Mutations in a helical minibinder against B1L550

The binding site on the target, UniProt protein B1L550, sets a few aliphatic side chains among numerous carboxylates, across a helix, a strand and adjoining loops. A binder must cover this mixed surface while compensating any polar groups that it withdraws from water.

Target sequence: MRLPEELLERARDIHSEAPSHRIKLDRVGSFGLKVPVEFKGFLLLAEADVWVSLPEGRRGVDLSRQVEAIYELSNPPKDPFSLCREAAISLLEKLNYADSSGVSIRFDAPLQDGESLKYYGVEISSIASDEIINKIRVEILGMTACPCTAELIRAYKSSEIAATHTQRSLGILEVSTKAEHPDPDKLASIIERAMSSPLRTYTKRPDEGGLVIRSLSNARLAEDVVREMIHLFLEEFGHLPEDTHILAAVRSMESVHMHDIYAERSFSLDEIRKEISSH

Starting binder, 111 residues: SPELIELIRRAAQLLRIAWLLLRFLGDPEALEKAKKWLEEAEEIIERLAEEGDPELLELVDKLAKLLELLARALEELKKLGNPDAIEEAKRLLKEAYELNRELKEELRQLE

A model of the two together, with the target as the first chain:
């Protein structure tokens, strides 16, 4: 049922009124929207959040215009990075009272894994104000092997036994920059290369044996996984603006413990270069 | 006057949107949208210039300069990947960014 359009002339425009309490809001939005995206030839279902700032003199946001801003751009499905940036600007165009806008898009990215696929988590955002700040978070699982237990077992049986506990670890890289979003596959590769071994969707026994040997030969503390992620990131993305902010982290689901281990470092490119060069 | 200050804010907003389109998108559709916003901002700036309010003259002059920088950047970006034009557009957009920051601060002080 559709109500008569002439009612719009008789009804108060609640959103454009001044509020009783003149307090600005930083984020007013529509969260959990389902949007289609096209990523590397795949049609994916993504989840999006859209928001704008609200000045102290305006009572409400035209929420249907927020949803319209991203849905108009999502049909036909397109690259999620373009969608993210374009929607952030479209929000400012459609909601001219806002000082800033933001869009987040989350999806599982396919990654080639031999003759099959595996997936890793991607969340991108674009926040538009006087400029656009682009943020990307990549999460991918890898295998870590404990070097402390490996050394203890080596000492116990000398070179006759090579063993340690291994576990899945979640690697995280988050990048906030004024440049274009870094390639998520490159970020995922950095994380996997920092681990003791990548995880595979499927292996045959000879290949599985090779992965285990690799992990034992590349045993690393969670702290050193984070350090390696930072080192590899600087090699690949050191060209980004100096005020680019990075978070590198690992959450290790230690197979011999009831709890997880966590290590994290956040920094700007300017900050980390000064820190490294001081040695 | 409150009405004239609101027109300045509206023009500044349109110029900011155009800057974002030129700086962060730059594709043909974005260039056409930026052109549309620059034309609308120009109409507002012309109205402000005709009013001739001496207390707002400096702000209006900055809006006009910002419009000029963005219009020039738009024309350079239309040169379809010419390396010299891309570098000139980057220079103009950087100058426009700095001018916009000055404009925003001055506008804030009127509140």

All structures and binding outcomes here are computational estimates, and none has been measured. Each step is compared with the parent sequence, the best design up to that point. Mutations are always in the binder.

Step 1. W19L, in helix 1, leaves predicted affinity essentially unchanged. The tryptophan only grazes target D130 and E131, and the leucine grazes D130, so the large indole appears dispensable. Nearby, binder R16 gains a salt bridge to target D130, while binder I17 and L20 each lose some packing. The parent sequence keeps W19.

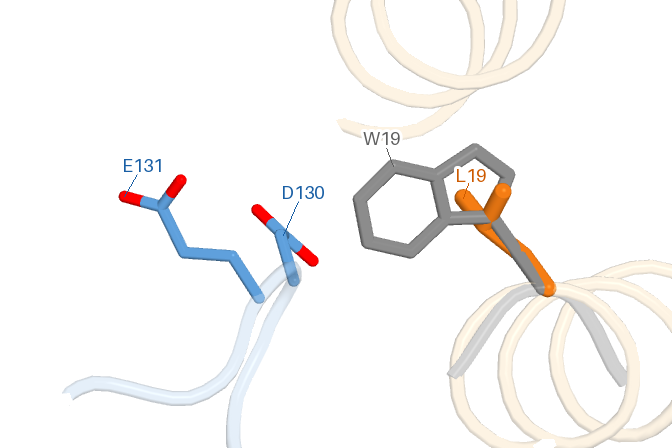
W19L beside target D130 and E131, with the old side chain gray, the new one orange and target residues blue. Only one of the repeated predictions is pictured each time, with dashes for its possible hydrogen bonds; the description keeps to bonds found in a majority of the models.

Step 2. With L20S, predicted affinity decreases sharply. This helix 1 leucine rests against target I89, E131 and I132, whereas the serine variant cannot be placed reliably on the target. A small hydroxyl side chain is probably a poor cover for the two isoleucines. L20 is retained.

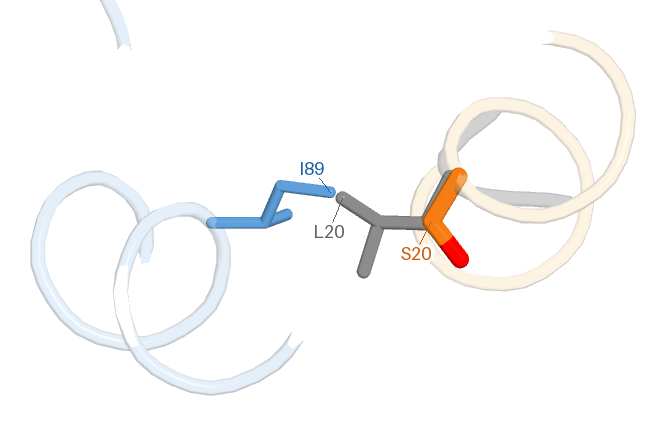
L20S near target I89, with the old binder superimposed on the new pose.

Step 3. W19I decreases predicted affinity and is set aside. The tryptophan has only marginal contact with target D130 and E131, yet its replacement leaves the binding mode uncertain. Since leucine is tolerated, the β-branching of isoleucine, which suits helices less well, may be responsible.

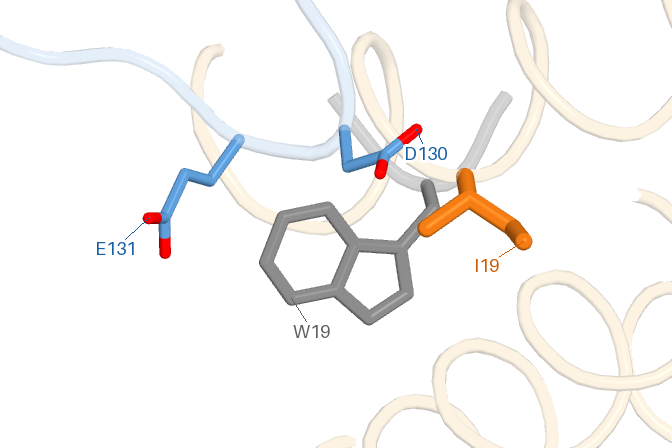
W19I with target D130 and E131.

Step 4. Predicted affinity increases with W19F, which enters the parent sequence. The phenylalanine merely brushes target D130. Binder Y97 gains packing against that aspartate but loses its hydrogen bond to target E131, and binder R16 and L20 lose packing against target D130 and I132, respectively. These contacts do not explain the improvement.

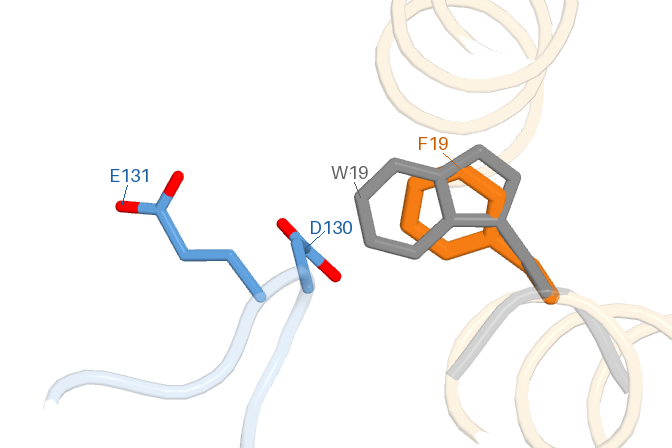
W19F with target D130 and E131.

Step 5. K33Y, in helix 2, causes a large decrease in predicted affinity. The lysine forms a salt bridge with target E93, and the tyrosine variant yields no dependable model of the complex. A neutral ring cannot reproduce the ion pair and may also fit poorly. K33 stays.

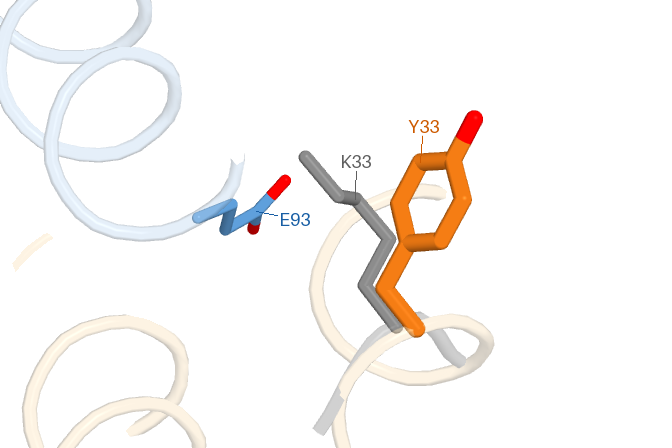
K33Y with target E93.

Step 6. W37Y probably decreases predicted affinity, and is not carried forward. Both aromatic residues reach from helix 2 to lie against target E93 and hydrogen-bond to it. Elsewhere, binder R16 loses a hydrogen bond to the backbone of target S129, amid gains and losses of packing, so no clear cause emerges.

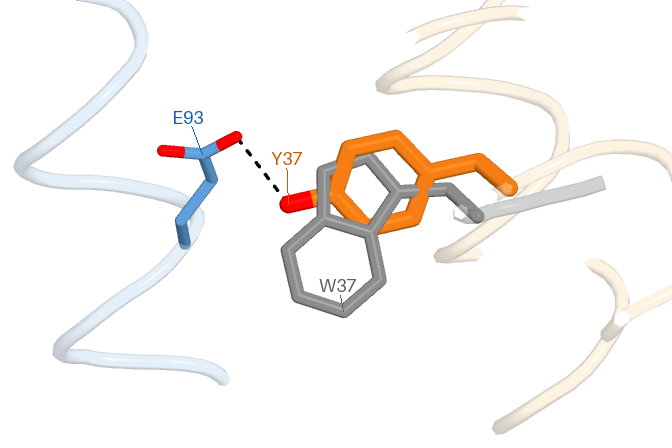
W37Y with target E93.

Step 7. K33A lowers predicted affinity. The salt bridge to target E93 disappears, and alanine makes no persistent contact in its place. The penalty is milder than with tyrosine, suggesting that losing the charge is costly and that a bulky ring adds to the cost. The parent sequence is unchanged.

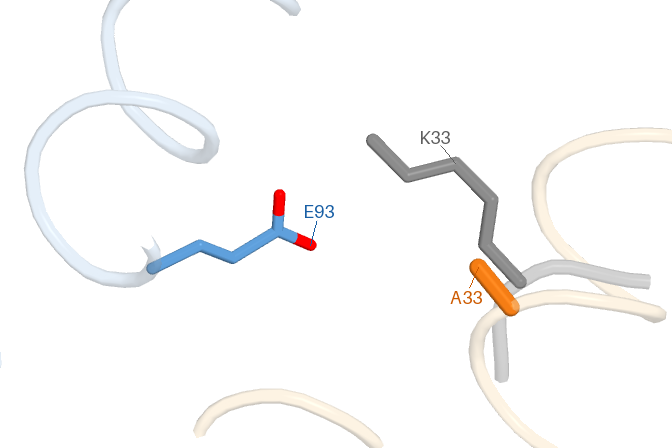
K33A with target E93.

Step 8. K33R increases predicted affinity greatly and is adopted. Arginine preserves the salt bridge to target E93. In addition, binder L21 now lies against that glutamate, and the backbone of binder F24 hydrogen-bonds to target R85. The longer reach and broad guanidinium group may engage the carboxylate in a way that lets helix 1 settle more closely.

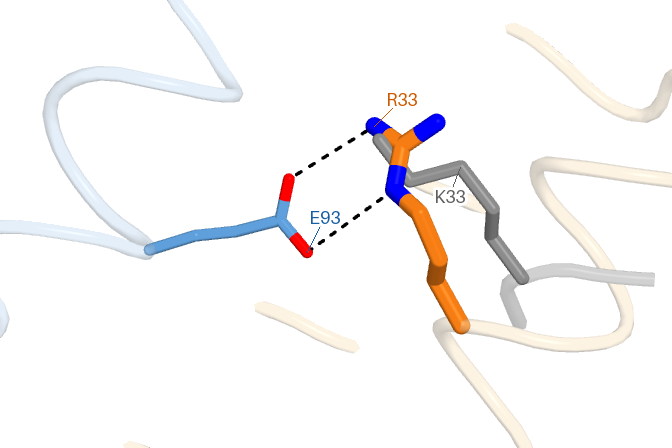
K33R with target E93.

Step 9. Predicted affinity falls steeply with L20A, which is discarded. In the parent sequence the leucine contacts target I89 and E131; with alanine, no reliable binding arrangement is found. Because alanine is nonpolar and favors helices, this result and that for serine together point to lost hydrophobic bulk as the problem.

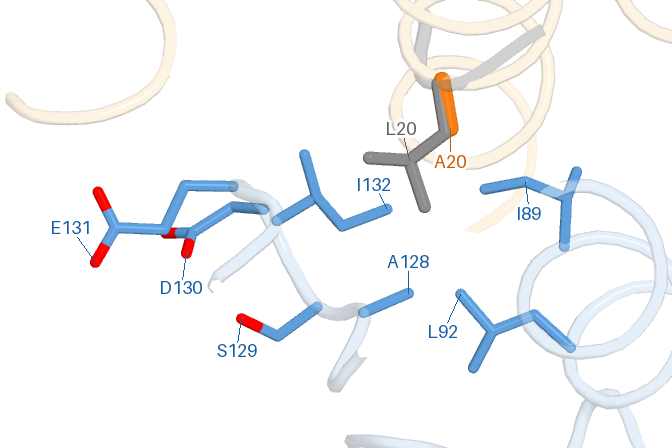
L20A with target I89, L92 and the segment from A128 to I132.

Step 10. F19H and F24I together produce a large decrease in predicted affinity. H19 lacks even the phenylalanine's light contact with target D130. Further along helix 1, I24 meets target R85, I89 and I132, but gives up packing against target E131 and the backbone hydrogen bond to R85. Binder D27 also approaches target E86, a likely repulsion. The two mutations' effects cannot be separated, and neither is kept.

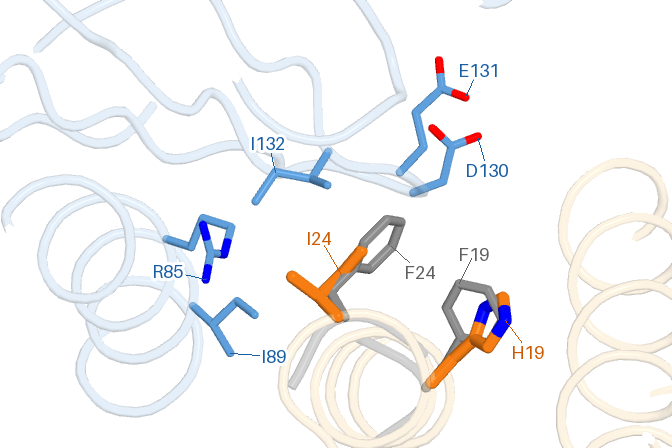
F24I and F19H with target R85, I89, D130, E131 and I132.

Step 11. Q13H with R16Y, both in helix 1, strongly decreases predicted affinity. H13 keeps the glutamine's contact with target N96 and adds hydrogen bonds to the backbone of target L92 and N96. Y16 retains the arginine's bonds to the backbone of target D99 and S129, but loses those to A98 and the packing against D130. Removing a positive charge between acidic loops is a plausible cause, though it is not isolated here, and binder D27 and E111 also come near target carboxylates. Both mutations are dropped.

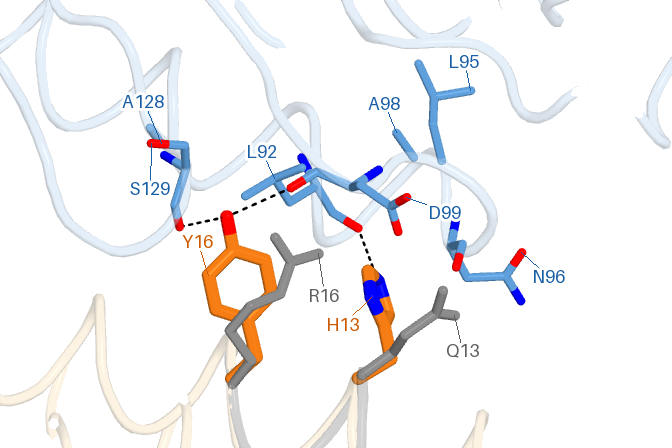
R16Y and Q13H with target L92, L95, N96, A98, D99, A128 and S129.

Step 12. Q13R with F24Y increases predicted affinity, and both join the parent sequence. Where glutamine simply rests on target N96, R13 also hydrogen-bonds to the backbone of target L92, L95, N96 and A98. Arginine's multiple donors suit the carbonyls exposed where a helix ends. Y24 keeps the phenylalanine's contacts, adding packing against target R85 and a hydrogen bond to the backbone of target I132. Meanwhile, binder R16 exchanges its bonds to the backbone of target A98 and D99 for a salt bridge with D99. Either mutation, or both, could account for the gain.

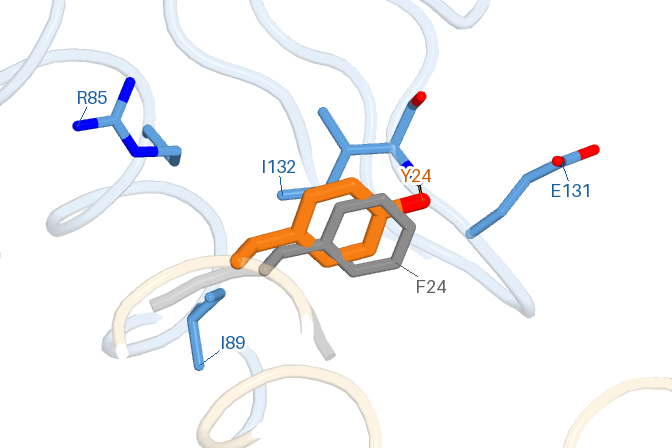
F24Y with target R85, I89, E131 and I132.

Step 13. Predicted affinity decreases with R33N. The short, neutral asparagine scarcely reaches target E93, so the salt bridge is lost, as is the one between binder R16 and target D130. This again suggests a preference for a long cationic side chain, and R33 remains.

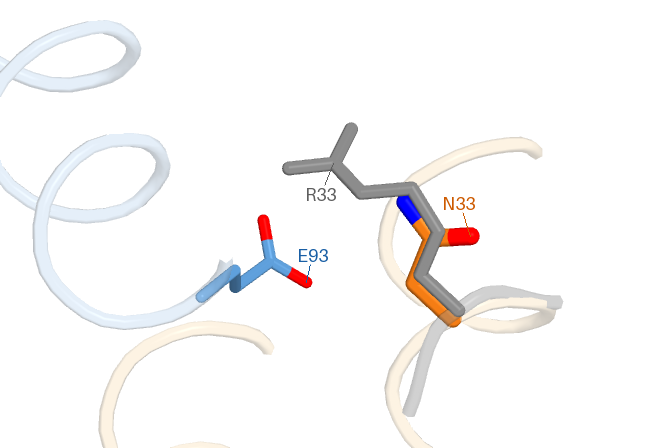
R33N with target E93.

Step 14. L21S brings a steep decrease in predicted affinity and is not kept. The helix 1 leucine sits against target I89 and E93, whereas serine only skims I89. Binder R33 also loses its salt bridge to target E93, so the leucine may both cover hydrophobic surface and support the neighboring ion pair.

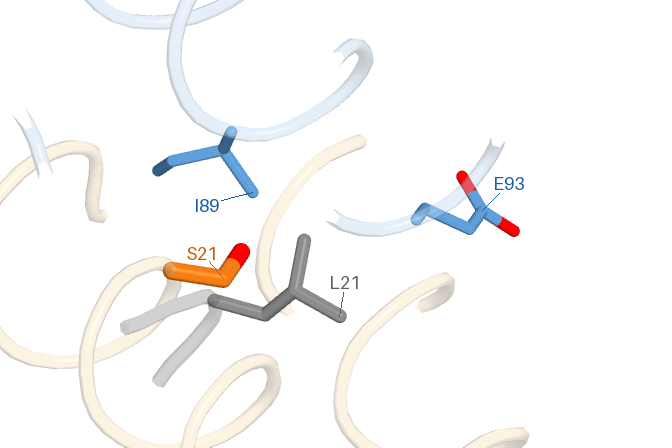
L21S with target I89 and E93.

The best design overall is that of step 12. It carries Q13R, W19F, F24Y and K33R, has a confidently modelled interface, and far exceeds the starting binder in predicted affinity.

Final sequence: SPELIELIRRAARLLRIAFLLLRYLGDPEALERAKKWLEEAEEIIERLAEEGDPELLELVDKLAKLLELLARALEELKKLGNPDAIEEAKRLLKEAYELNRELKEELRQLE

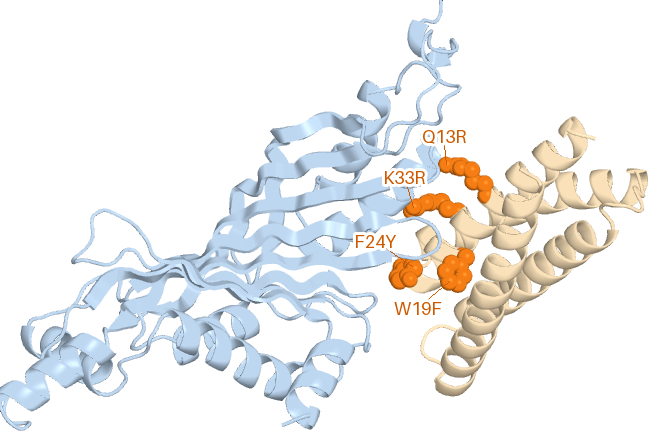
The final complex, with the target pale blue, the binder pale orange and side chains that differ from the start as orange spheres.

For this target, the predictions favor a hydrophobic face on helix 1 bordered by long cationic side chains. Binder I17, L20, L21 and L25 cover the target helix around I89 and L92. Arginine is the best residue tried at binder position 33, pairing with target E93 alongside binder W37, which is probably preferable to tyrosine. Binder R16 and K104 meet the acidic loops, and binder Y97 hydrogen-bonds to target E131. Binder R13 and Y24, favored as a pair, supply hydrogen bonds to the target backbone, while phenylalanine is preferred at peripheral position 19 for unclear reasons. The predictions disfavor small residues at binder positions 20 and 21, neutral residues at 33, isoleucine at 19, and the combinations H19 with I24 and H13 with Y16.